Scientist: The target is the PKHD-type hydroxylase CYB_2270 from Synechococcus sp.

Target sequence: MILCIGDVLSLAELQQILSLIADAEFVDGALTAGWNARLVKNNRQMPKGSLQQRKIEEIILAALERNLLFQMAARPKLIHSILISCYEAGMSYGTHTDDALMLDRHQLMRTDISFTLFLSAPEDYDGGELKIESSEGEQAYKLPAGALILYPASTLHRVEPVTRGIRYAAVSWVQSLIRDPQEREILFDLQTVRQQMFQESGKTRHFDLISKVYANLLRKWAEL

Starting minibinder: LDKNMSGATAWYYDAKKKEFIAIPFILSKEGIFILSFRVTKEELKDPDGINLDSKLKNATEDEKELIHILLKIVKKMVESSKFK

All structures and outcomes here are inferred from computed predictions, not measured. What does K82L, in a binder loop, do?

Colleague: It makes a poorer predicted binder, so the starting design remains the parent sequence. Leucine keeps lysine's backbone hydrogen bond with target Ala140. Some packing shifts elsewhere, with binder Ser81 leaving target Tyr141, but the contacts don't clearly explain the decline.

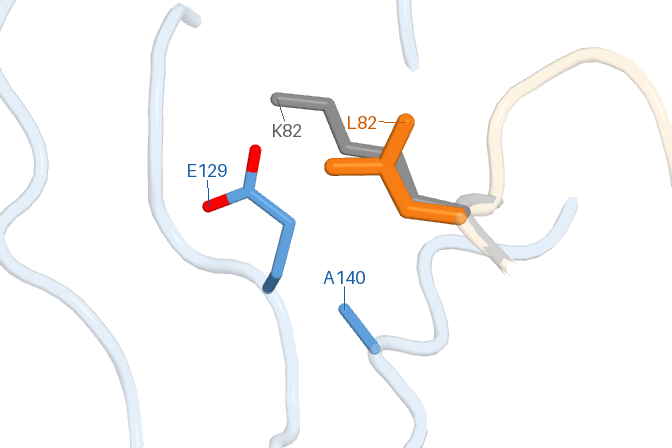
K82L near target Glu129 and Ala140, with the old side chain gray, the new one orange and target residues blue. These views use one predicted model apiece and draw its polar contacts as dashes; the discussion ignores those that don't recur across predictions.

Scientist: What about W11F, on the binder's first strand?

Colleague: The modelled interface improves, and this variant becomes the parent sequence. Both residues pack against target Cys4 and pair with its backbone, while only tryptophan reaches target Tyr141. That contact appears dispensable, and the smaller ring may fit more easily beside the paired strands.

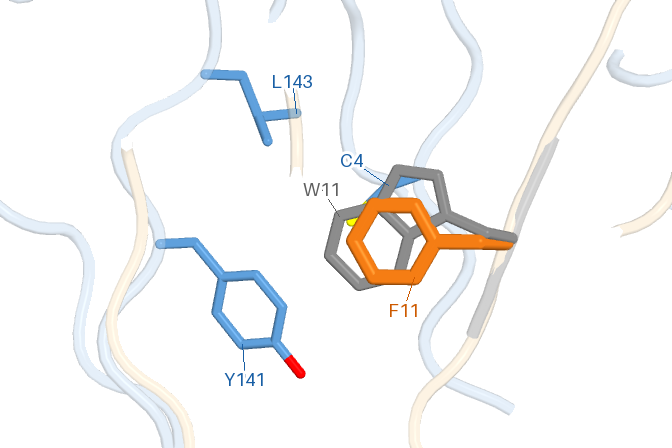
W11F with target Cys4, Tyr141 and Leu143.

Scientist: And A8Q/Y12R, on the same strand?

Colleague: That is a slightly better predicted binder, and both swaps carry forward. The old residues only graze the target. Gln8 now hydrogen-bonds to the backbone of target Arg66 and Leu68 and rests against Asn67. Arg12 lies against target Met1 and Leu3, and its positive charge forms salt bridges with Glu185 and Asp189. Either swap could account for the gain.

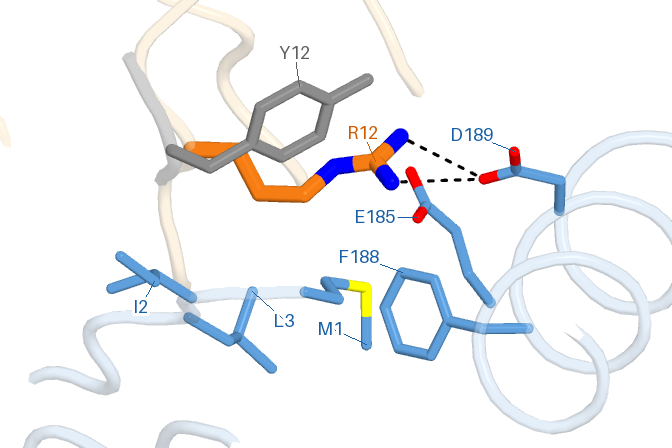
Y12R with target Met1, Leu3, Glu185 and Asp189.

Scientist: How does F25L/M77A fare, on the binder's second strand and second helix?

Colleague: The modelled interface improves slightly, so both join the parent sequence. Leu25 keeps phenylalanine's hydrophobic contact with target Leu68 and Leu69. Met77 touches target Cys4, Ile5, Gly6, Leu143, Pro144 and Ala147, whereas alanine reaches only Pro144. New hydrogen bonds link binder Gln8 to target Leu69 and binder Ile32 to target Gln195. Less bulk may let the binder settle, though neither swap is tested alone.

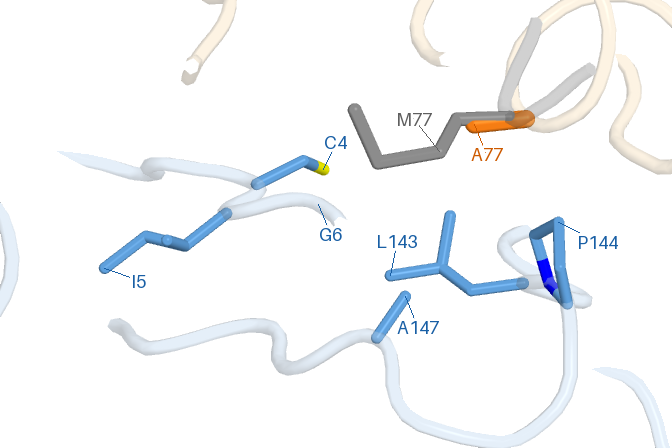
M77A with target Cys4, Ile5, Gly6, Leu143, Pro144 and Ala147.

Scientist: What happens when Q8E adds a negative charge to the first strand?

Colleague: The modelled interface is essentially unchanged, and Gln8 stays. Glutamate keeps the hydrogen bonds to the backbone of target Leu68 and Leu69 and packs against both, but loses the bond to Arg66. That fits its chemistry, since a carboxylate accepts hydrogen bonds but lacks glutamine's donor group.

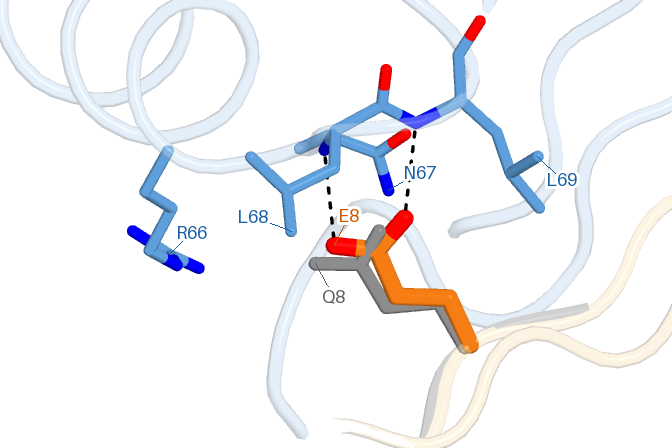
Q8E with target Arg66, Asn67, Leu68 and Leu69.

Scientist: And the neighbouring swaps Q8N/T9I?

Colleague: This variant is about as good a predicted binder as the parent sequence, which is retained. The shorter Asn8 gives up glutamine's contacts and bonds to the backbone of target Gly6 instead. Binder position 9 pairs with that same glycine through its backbone, which isoleucine can do just as threonine does.

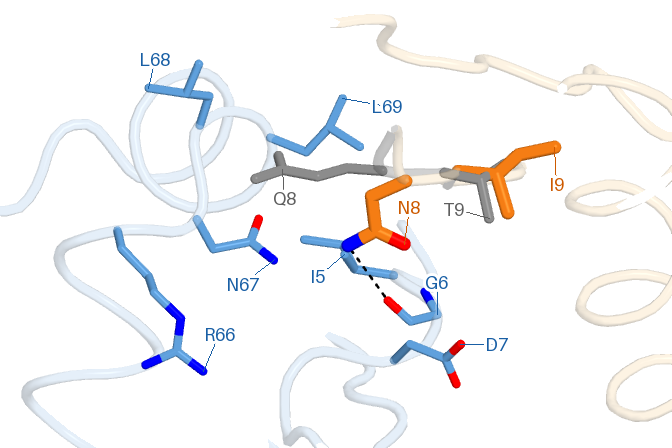
Q8N/T9I with target Ile5 to Asp7 and Arg66 to Leu69.

Scientist: What does I34K do on the binder's third strand?

Colleague: It leaves the modelled interface about level, so Ile34 stays. Lysine keeps isoleucine's packing with target Met72, Thr192 and Gln195, extends to Leu69, Phe188 and Gln191, and hydrogen-bonds to Thr192 and the Phe188 backbone. Its own backbone bond moves from target Gln196 to Gln195, while binder Ile32 and Ser36 lose theirs. The gains and losses may cancel.

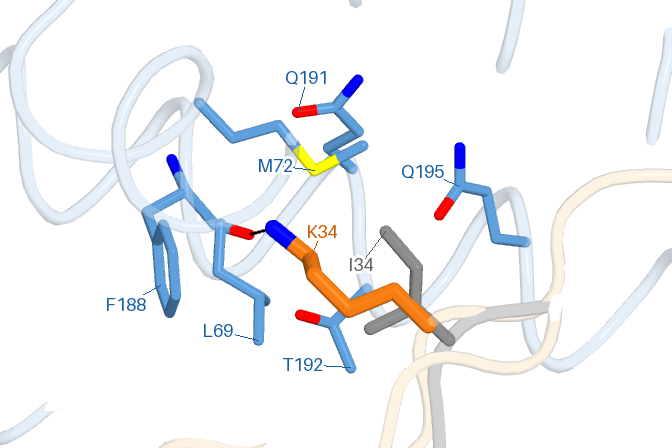
I34K with target Leu69, Met72, Phe188, Gln191, Thr192 and Gln195.

Scientist: How about I34R/S80W, which also changes the second helix?

Colleague: It is neither a better nor a poorer predicted binder, and neither swap is kept. Arg34 behaves much like lysine, reaching target Leu69, Phe188 and Gln191 and bonding to Thr192. Trp80 still touches target Pro122, but trades serine's hydrogen bond to the Lys142 backbone for packing against Glu123 and Lys142. Touching more of the target brings no evident benefit here.

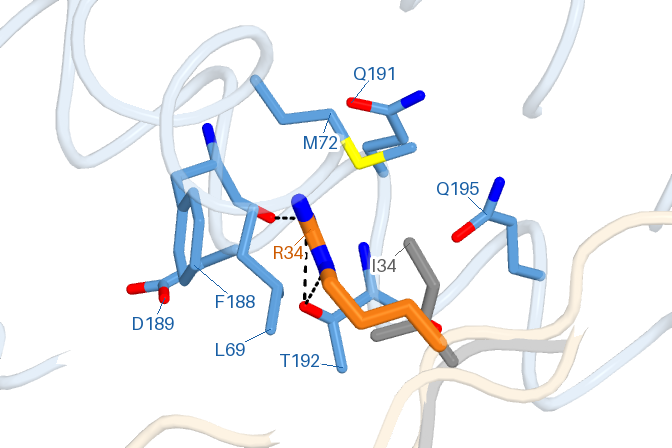
I34R with target Leu69, Met72, Phe188, Gln191, Thr192 and Gln195.

Scientist: Back on the first strand, what about F11L?

Colleague: The modelled interface holds steady, and the parent sequence keeps Phe11. Leucine preserves both the packing and the backbone bond with target Cys4, although binder Ala77 loses touch with target Pro144. An aromatic ring seems unnecessary here, as both hydrophobic residues smaller than tryptophan serve similarly.

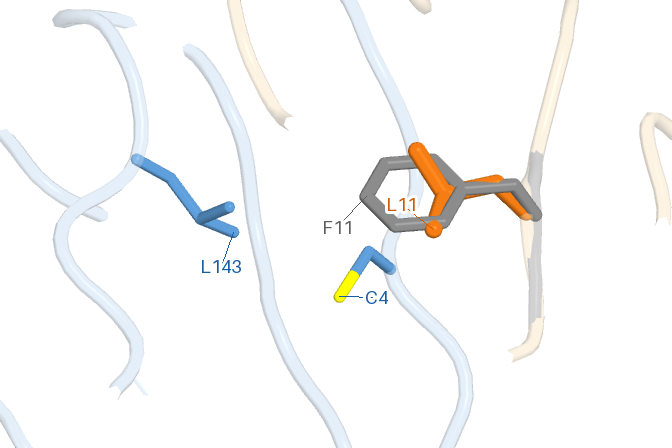
F11L with target Cys4 and Leu143.

Scientist: And Q8Y?

Colleague: A comparable predicted binder results, so glutamine remains. Tyrosine hydrogen-bonds to the backbone of target Leu68 and Leu69 and packs against Ile5, Asn67 and Leu69, without the bond to Arg66. This site apparently has room for a ring but doesn't reward it.

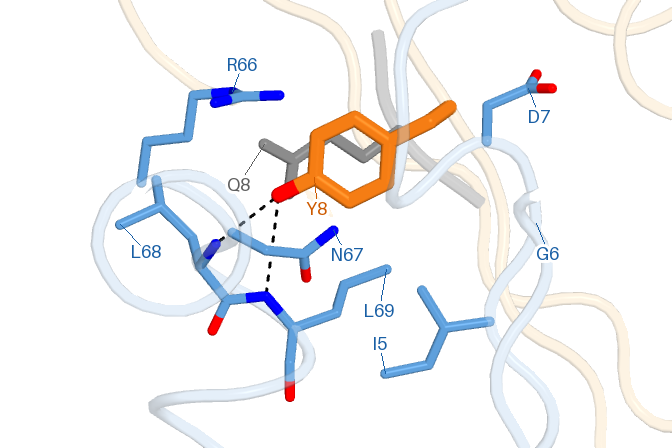
Q8Y with target Ile5 and Arg66 to Leu69.

Scientist: What comes of S81Y, in the loop after the binder's second helix?

Colleague: The modelled interface deteriorates, and Ser81 is retained. Serine sits against target Tyr141 and hydrogen-bonds to the Lys142 backbone. Tyrosine loses both interactions, lying against target Glu129, Ala140 and Lys142 instead. A likely reason is that serine holds its hydroxyl close to the main chain, while tyrosine carries it too far out to make that bond.

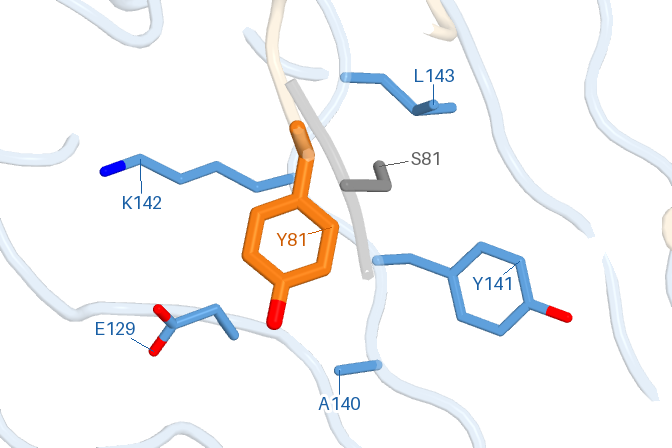
S81Y with target Glu129, Ala140, Tyr141 and Lys142.

Scientist: How does F33K/K82N compare, changing the third strand and that same loop?

Colleague: As a predicted binder it roughly matches the parent sequence, which stands. Lys33 keeps phenylalanine's contact with target Gln199 but loses Phe198. Asn82 retains the backbone bond with target Ala140. Since leucine keeps that bond too yet fares worse, binder position 82 may prefer a polar side chain, though the accompanying swap makes this uncertain.

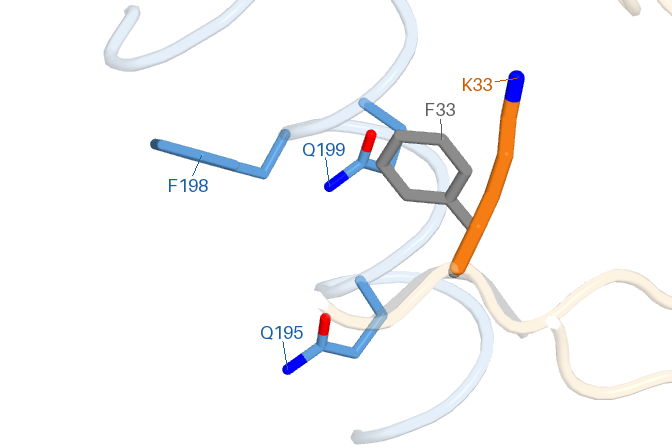
F33K with target Gln195, Phe198 and Gln199.

Scientist: What about Q8E/A15K, on the first strand and the loop after it?

Colleague: There is little change in the modelled interface, and neither swap carries forward. Glu8 again bonds to target Leu68 and Leu69 but not Arg66. Ala15 scarcely reaches target Glu136, whereas lysine packs against it and bonds to its backbone. Meanwhile, binder Lys16 loses its salt bridge to that glutamate, so one interaction may simply replace another.

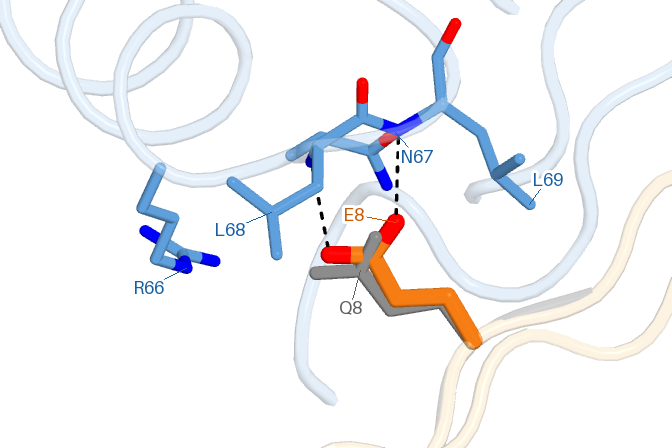
The Q8E swap of Q8E/A15K, with target Arg66 to Leu69.

Scientist: And Q8E/F33K together?

Colleague: They give a similar predicted binder, leaving the parent sequence as it is. Each repeats its earlier behaviour: Glu8 holds target Leu68 and Leu69 without Arg66, and Lys33 touches target Gln199 without Phe198. Neither lost contact appears essential.

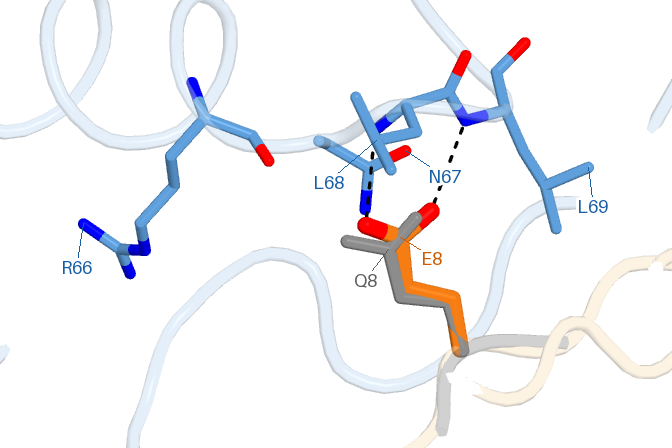
The Q8E swap of Q8E/F33K, with target Arg66 to Leu69.

Scientist: Which design is best overall?

Colleague: The one carrying A8Q/W11F/Y12R/F25L/M77A. It is a far better predicted binder than the start, and its interface is modelled with confidence.

Its sequence: LDKNMSGQTAFRYDAKKKEFIAIPLILSKEGIFILSFRVTKEELKDPDGINLDSKLKNATEDEKELIHILLKIVKKAVESSKFK

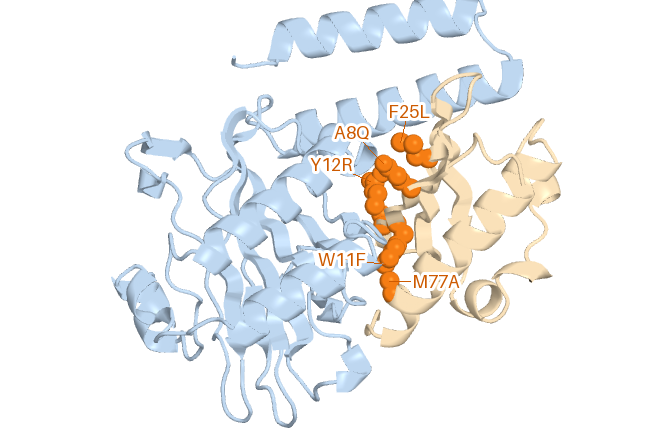
The whole final complex, with the target pale blue, the binder pale orange and the side chains changed by A8Q/W11F/Y12R/F25L/M77A as orange spheres.

Scientist: So what does this target want from a binder?

Colleague: The predictions favor backbone hydrogen bonding along three stretches. Binder positions 9 and 11 pair with target Gly6 and Cys4, positions 32, 34 and 36 bond to target Gln195 and Gln196, and positions 82 and 84 bond to target Ala140 and Gln139. Hydrophobic packing accompanies these, with binder Ile23 on target Phe188, Leu25 on target Leu68 and Leu69, and Ile34 on target Met72.

The clearest side-chain preferences in the binder are a medium-sized hydrophobic residue at 11, phenylalanine or leucine, and a small hydrogen-bonding serine at 81. Two pairs are mildly favored: Gln8 with Arg12, which reaches the target's acidic Glu185 and Asp189, and Leu25 with a small Ala77. Binder position 8 accepts several hydrogen-bonding side chains, and 33 and 34 tolerate long basic ones without gain. The predictions argue against tryptophan at 11, tyrosine at 81 and leucine at 82, and against adding bulk merely to touch more of the target.